Student: How does a small helical binder get a grip on a surface that mixes long, positively charged side chains with patches of hydrocarbon? Charged groups are costly to take out of water, while nonpolar ones favor being covered. The target here is an Rrf2 family protein from the Terrabacteria group, and the binder is a 68-residue minibinder.

Target sequence: MQISSRFTIAIHTLTCISIFQGEHKVTSEFLARSVNVNPVIIRKVLGQLKNADLVQVQRGSGGATLARPLAEMTLLDVFNAVESIENQQLFSFHDQPNPDCPVGRNIHQVLDNRLEEIQKAMEVKMKSMTLEDILDDTKALIEKSQ

Starting binder: DPNLTASERVDQVLFAIADAMKSGELTPADVRRLFRAKARELQAKAASEGLTEFERQLLRFIEEDLSE

Folding the sequences together gives this model.
């Protein structure tokens, strides 16, 4: 299973908002050019980020601004905002394994805890990484390549 | 609003909808119902007289969202 590109698009979007919100109107059209995707995708991502309280509408202009500092945003916050995973489960289990088969009636007991552990490990790692770290690394690379 | 481009107007509408969903004024089902109605209205207008740039961009977003 592949996590959608909305996750990296959202991180790119938040980084752009952070860099440009004080000097420019950060619109879906501006972001679509930077990310190089269809503006429809940017608009969906912005709606999700706004619903999760990561972005807000700039007063009087309609451009996007950060709703809180990047130091208070983790990769897990962004993942949860933009990934529509069913019942907050990373892995979907196939429906109703056949209970008349010895494997079918036992497979949940064998796998459920393992899948939960894997998902928790991913979530712990994402929670340890902030968008501020992403911004700082981005700025360092920009300066290095100049 | 005289100082907004078509794209900025679409952004403003979608942000307002996001606010209404967050506050509980609109459920996801309410938004889908409103989008279906708006899509029918704009599609009929497109066939008879054409759309403004704002209406075209709004319809494009709604159609993509409903196709999910």
């Amino acid at each position: 299973m592949q996590i959608s590109s909305r996750f990296t698009i959202a991180i790119h979007t938040l980084t752009c908002i952070s860099i440009f919100q004080g000097e420019h109107k950060v619109t879906s059209e501006f972001l679509a050019r930077s990310v190089n995707v269809n503006p429809v995708i940017i608009r969906k991502v912005l709606g999700q980020l706004k619903n999760a309280d990561l972005v807000q509408v700039q007063r009087g202009s309609g451009g996007a601004t950060l709703a809180r500092p990047l130091a208070e945003m983790t990769l897990l916050d962004v993942f949860n905002a933009v990934e529509s995973i069913e019942n907050q489960q990373l892995f979907s289990f196939h429906d109703q394994p056949n209970p008349d088969c010895p494997v079918g009636r036992n497979i949940h007991q064998v796998l459920d805890n393992r899948l939960e552990e894997i998902q928790k490990a991913m979530e712990v790692k994402m929670k340890s990484m902030t968008l501020e770290d992403i911004l700082d690394d981005t700025k360092a690379l920009i300066e290095k390549s100049q | 609003d005289p100082n907004l481009t078509a794209s900025e107007r679409v952004d403003q509408v979608l942000f307002a909808i996001a606010d209404a969903m967050k506050s509980g004024e609109l459920t996801p089902a309410d938004v889908r119902r409103l989008f279906r109605a708006k899509a029918r209205e704009l599609q009929a207008k497109a066939a008879s007289e054409g759309l403004t740039e704002f209406e075209r961009q709004l319809l494009r977003f709604i159609e993509e969202d409903l196709s999910e």

Tutor: We can weigh that one mutation at a time, comparing each variant with the best design so far, the incumbent. All the structures and outcomes are computed predictions, with no measured affinities behind them.

Student: The first round is L14Y, in the binder's first helix. What happens?

Tutor: It is predicted to make no real difference. Neither the starting design nor the Tyr14 variant can be placed on the target with confidence, so there are no contacts to compare. The starting design remains the incumbent.

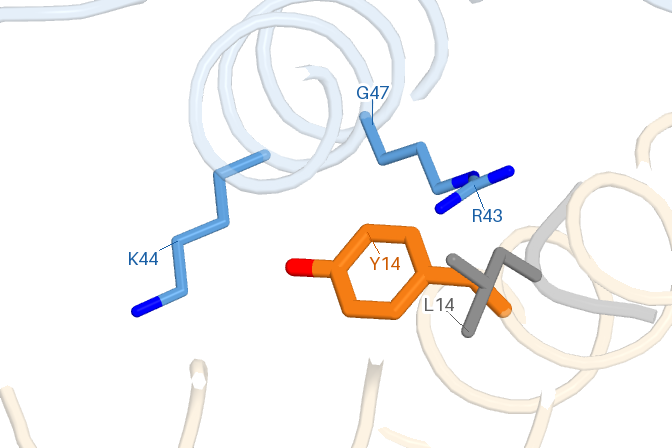
L14Y is shown with the old side chain in gray, the new one in orange, and the target's Arg43, Lys44 and Gly47 in blue. These views use one predicted model apiece and draw its polar contacts as dashes; the text follows the consensus of the predictions, so the two can differ.

Student: What about E64Y, in the third helix?

Tutor: That is a large predicted gain, and it becomes the incumbent. With Glu64 the binder has no dependable placement. Now it docks, with Tyr64 lying against the target's Val40 and Lys44 and hydrogen bonding to its Arg6. A glutamate might look suitable near those positive charges, but a ring probably does more by covering the valine and the hydrocarbon stem of the lysine.

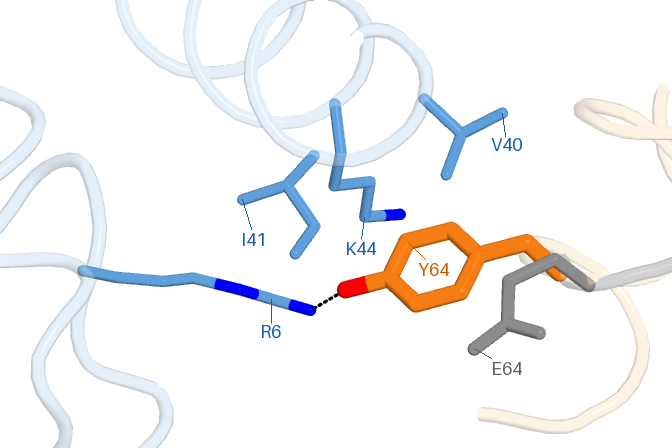
E64Y is shown with the target's Arg6, Val40, Ile41 and Lys44.

Student: And if Y64F removes the hydroxyl?

Tutor: The mutation is predicted to be harmless. Phe64 gives up the hydrogen bond to the target's Arg6, but rests on its Val40, Ile41 and Lys44. This suggests that the ring matters more than the hydroxyl. With nothing gained, the incumbent keeps Tyr64.

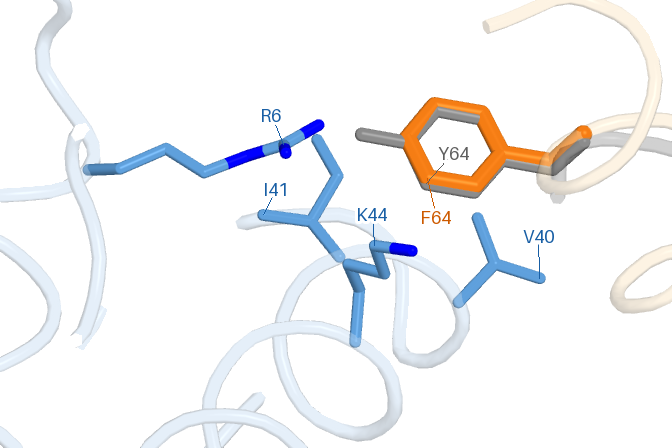
Y64F appears beside the target's Arg6, Val40, Ile41 and Lys44.

Student: Back in the first helix, how does L14D fare?

Tutor: It is expected to hurt badly, so Leu14 stays. Like the leucine, Asp14 lies against the target's Arg43, but it forms no salt bridge there. The binder's Ser7 also loses a backbone hydrogen bond with that arginine, and new packing by its Ala18, Lys22 and Tyr64 does not compensate. The likely cost is a carboxylate partly removed from water without a well-placed partner.

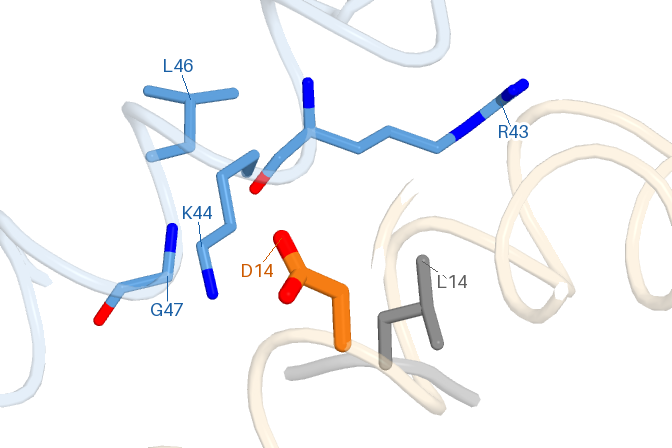
L14D is drawn with the target's Arg43, Lys44, Leu46 and Gly47.

Student: What does L14V do at the same position?

Tutor: This variant is expected to be a stronger binder, and the incumbent becomes E64Y+L14V. Val14 still touches the target's Arg43, and the differences lie elsewhere. The binder's Ser7 gains a hydrogen bond to the target's Glu29, its Gln12 gains one to the backbone of the target's Gly62, and its Ala18 settles on the target's Gly47. A salt bridge between binder Glu68 and target Lys44 is lost. Perhaps a shorter nonpolar side chain lets the helix sit more snugly.

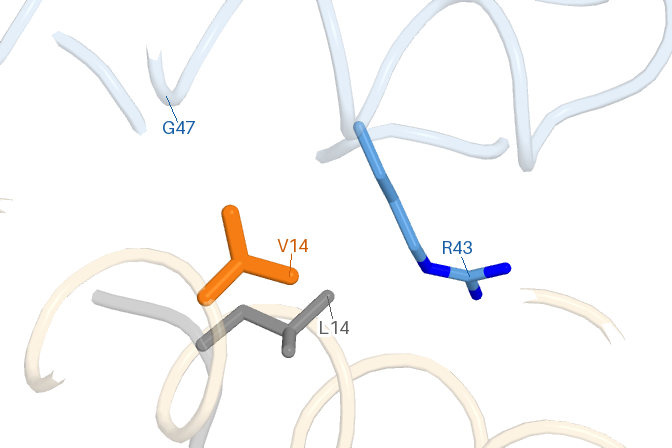
L14V is shown near the target's Arg43 and Gly47.

Student: How about M21E, farther along that helix?

Tutor: A large predicted loss, and the mutation is dropped. Met21 only grazes the target's Asn51, yet with Glu21 the binder no longer has a reliable binding position. So light a contact does not explain so large an effect.

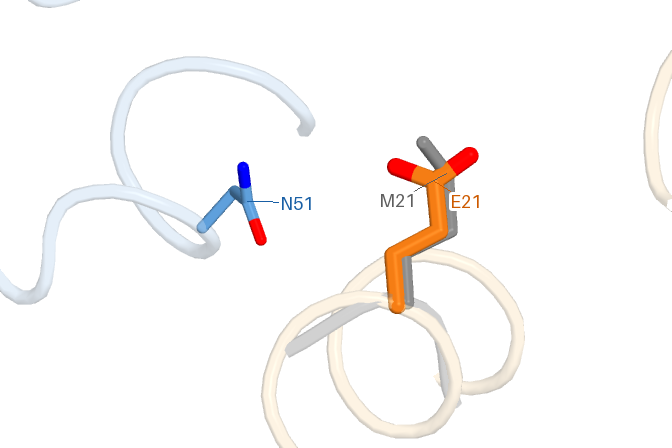
M21E is laid onto the earlier design's pose, beside the target's Asn51.

Student: What comes of V10E, nearer the start of the helix?

Tutor: It is predicted to be very harmful. Val10 sits against the target's Arg43, and with Glu10 the docking becomes uncertain. As at binder position 14, an acid is not automatically welcome beside an arginine. This spot may need nonpolar contact with the arginine's side chain, which the retained valine supplies.

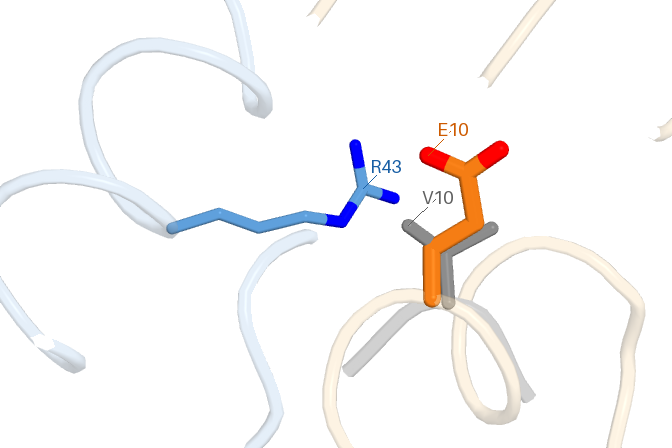
V10E is drawn with the target's Arg43.

Student: In the third helix, what is the effect of F61Y?

Tutor: The prediction is neutral. Both Phe61 and Tyr61 lie across the target's Val40, Arg43 and Lys44. There seems to be room for the hydroxyl, but it finds no new partner, and the incumbent keeps Phe61.

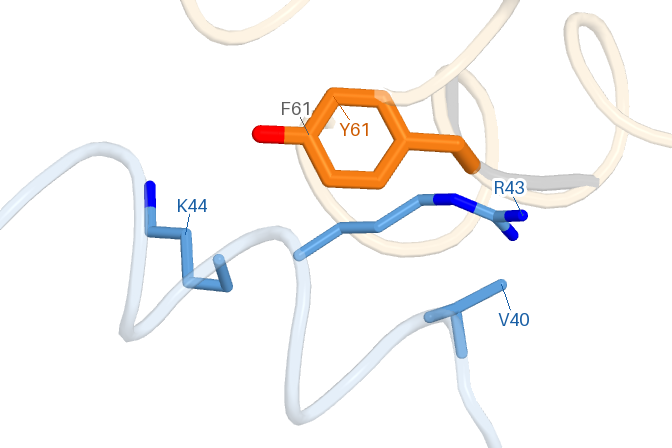
F61Y appears with the target's Val40, Arg43 and Lys44.

Student: And F15E, in the first helix?

Tutor: That variant is expected to be a much weaker binder, and it is set aside. Phe15 covers the target's Leu46, Lys50 and Val57, whereas the Glu15 variant cannot be placed with any assurance. A possible attraction to the lysine is apparently a poor exchange for a ring that shields the leucine and valine from water.

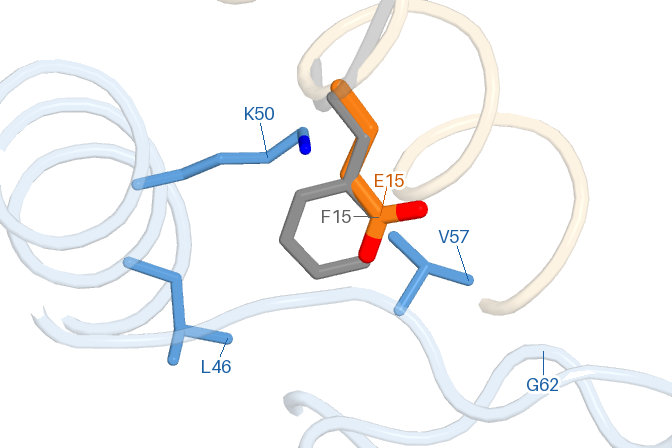
F15E is overlaid on the earlier design's pose, with the target's Leu46, Lys50, Val57 and Gly62.

Student: What happens with K22N, toward the end of that helix?

Tutor: It is predicted to be harmless, with no gain to carry forward. Lys22 forms a salt bridge with the target's Asp53 and touches its Asn51, but also sits near the positive charge of its Lys50. Asn22 avoids that repulsion, hydrogen bonds to the same aspartate, and keeps the Asn51 contact while adding a backbone hydrogen bond there. These benefits may roughly cancel the lost salt bridge.

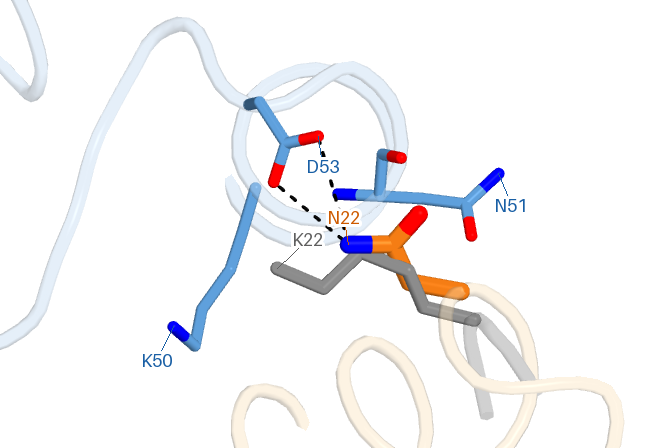
K22N is shown with the target's Lys50, Asn51 and Asp53.

Student: Returning to the third helix, how does Y64R do?

Tutor: It is expected to hurt a great deal, so Tyr64 stays. In the current incumbent, the tyrosine rests on the target's Val40, Ile41 and Lys44. Arg64 keeps the valine and isoleucine contacts but loses the lysine. The binder's Phe61 also comes away from the target's Val40, although binder Glu68 regains its salt bridge to target Lys44. A positive charge is probably unwelcome beside that lysine, and since glutamate also fares poorly here, an uncharged ring looks like the best fit.

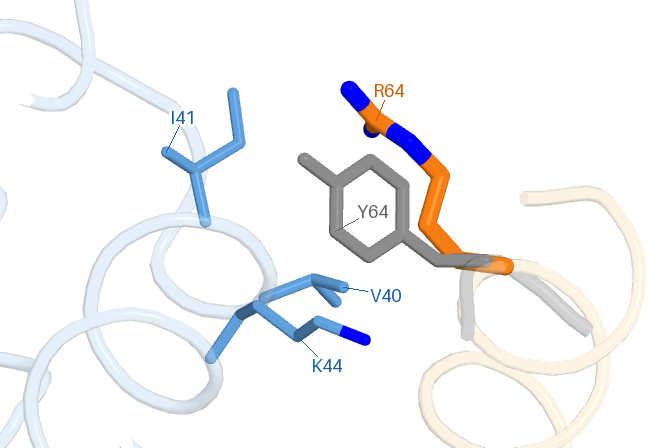
Y64R is drawn beside the target's Val40, Ile41 and Lys44.

Student: What about E8Q, which turns an acid in the first helix into an amide?

Tutor: The predicted loss is large, and Glu8 is kept. The glutamate makes a salt bridge with the target's Lys25 and lies against its Thr27, while Gln8 hardly reaches either. The hydrogen bond from binder Gln12 to the backbone of target Gly62 also disappears. Because the two side chains are so similar in size, the charge is probably what counts.

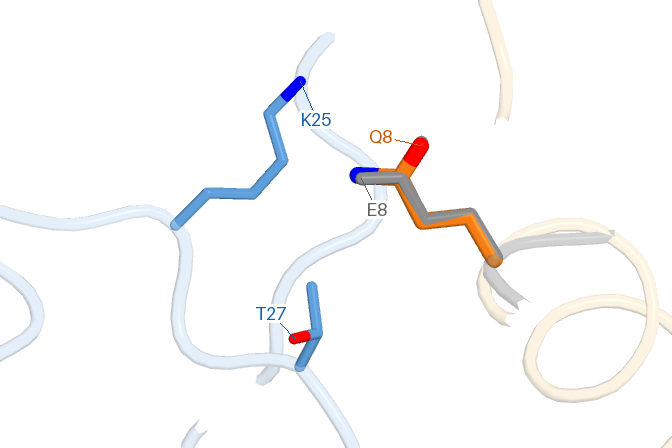
E8Q appears with the target's Lys25 and Thr27.

Student: How does the round with F61A turn out?

Tutor: This variant is expected to be a weaker binder. Where Phe61 spans the target's Val40, Arg43 and Lys44, Ala61 merely brushes the valine. Since tyrosine is tolerated, the position seems to need the reach and surface of a ring. The incumbent stands.

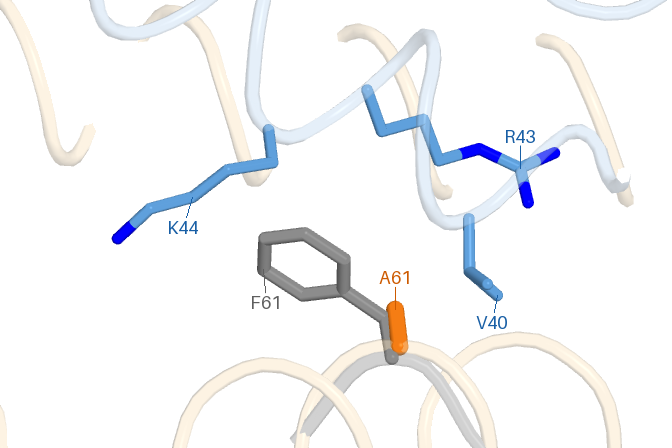
F61A is shown with the target's Val40, Arg43 and Lys44.

Student: And A44E, in the binder's second helix?

Tutor: No appreciable change is predicted. Neither Ala44 nor Glu44 makes lasting contact with the target, which suggests that an added acid can be tolerated away from the interface. The mutation is not carried forward.

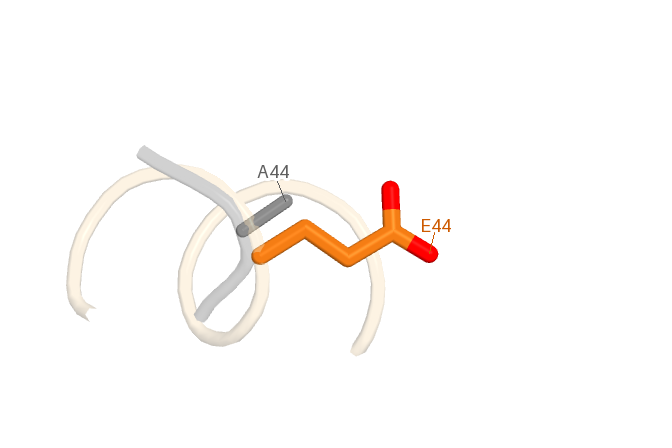
A44E is shown with no target residue close enough to be drawn.

Student: What does E8S do?

Tutor: It is predicted to be very harmful, and the incumbent is unchanged. With Ser8 replacing the glutamate that meets the target's Lys25 and Thr27, no trustworthy bound arrangement emerges. Serine lacks both the length and the charge, and the glutamine result suggests that length alone would not be enough.

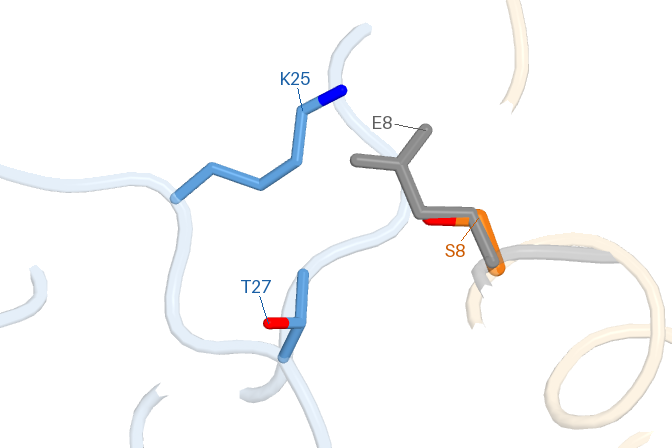
E8S is laid onto the earlier design's pose, near the target's Lys25 and Thr27.

Student: How about F15I?

Tutor: That is a predicted loss, though a smaller one than with glutamate. Ile15 still meets the target's Lys50 and Val57 but no longer reaches its Leu46. The binder's Gln12 also shifts its hydrogen bonding along the target's backbone, from Gly62 to Gln58 and Gly60. Nonpolar character seems to do part of the job, while the larger ring covers the patch more fully. Phe15 stays.

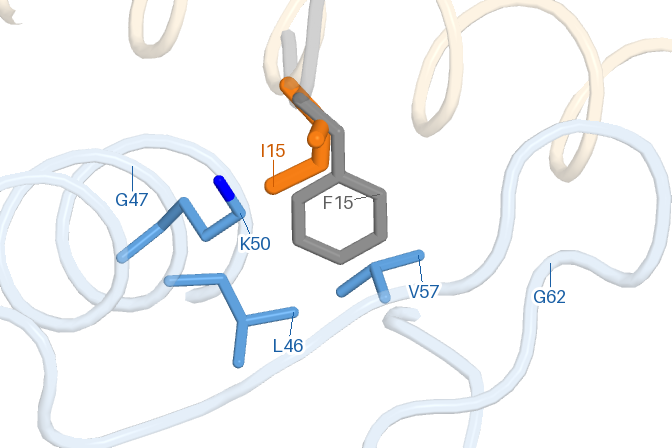
F15I is drawn with the target's Leu46, Gly47, Lys50, Val57 and Gly62.

Student: What is the outcome of D11Q, also in the first helix?

Tutor: It is expected to hurt severely and is not kept. Asp11 forms a salt bridge with the target's Arg43 and hydrogen bonds to both the side chain and the backbone of its Ser28. With Gln11, the binder's placement becomes unreliable. Glutamine is both neutral and longer, so the cause could be charge, geometry or both.

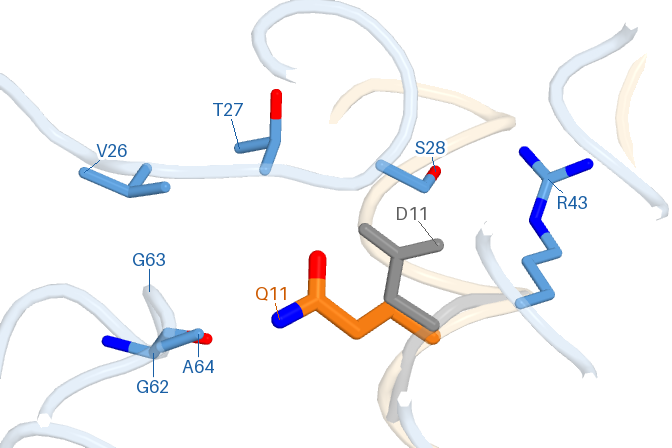
D11Q is overlaid on the earlier design's pose, with target residues including Thr27, Ser28 and Arg43.

Student: Which design is best overall?

Tutor: E64Y+L14V, which is expected to be a much stronger binder than the start and has a confidently modelled interface.

Final binder: DPNLTASERVDQVVFAIADAMKSGELTPADVRRLFRAKARELQAKAASEGLTEFERQLLRFIEYDLSE

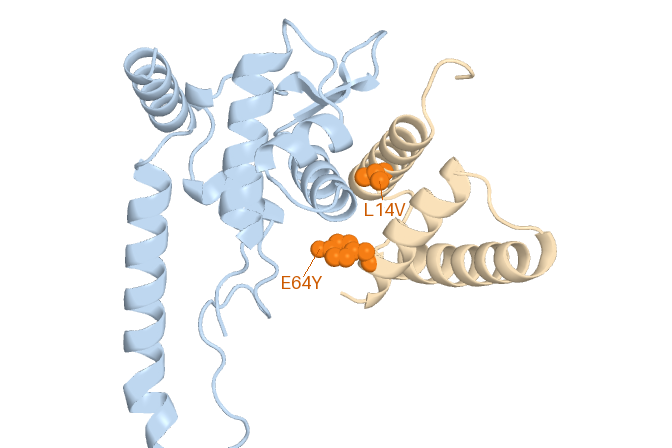
The whole final complex is shown with the target in pale blue, the binder in pale orange, and the side chains that differ from the start as orange spheres.

Student: So what does this target want from a binder?

Tutor: The predictions favor aromatic rings and precisely placed acids on the binder's first and third helices. Phenylalanine suits binder position 15, over the target's Leu46, Lys50 and Val57. Either phenylalanine or tyrosine serves at binder positions 61 and 64, around the target's Val40 and Lys44. The key acids are the binder's Glu8, facing target Lys25, and its Asp11, facing target Ser28 and Arg43. Beside that same arginine, binder positions 10 and 14 do best with valine among the residues tried.

The binder's Asp19, Asp65 and Glu68 also pair with the target's Lys50, Lys44 and Arg6, respectively, though no round isolates their contribution. Binder positions 22 and 44 appear more forgiving.

The predictions argue against acids at binder positions 10, 14, 15 and 21, either charge at 64, smaller side chains in place of the rings at 15 and 61, and neutral replacements at 8 and 11. On this positively charged site, they favor a negative charge where it can form a well-aligned pair, and nonpolar cover where the target presents hydrocarbon, including the stems of its lysines and arginines.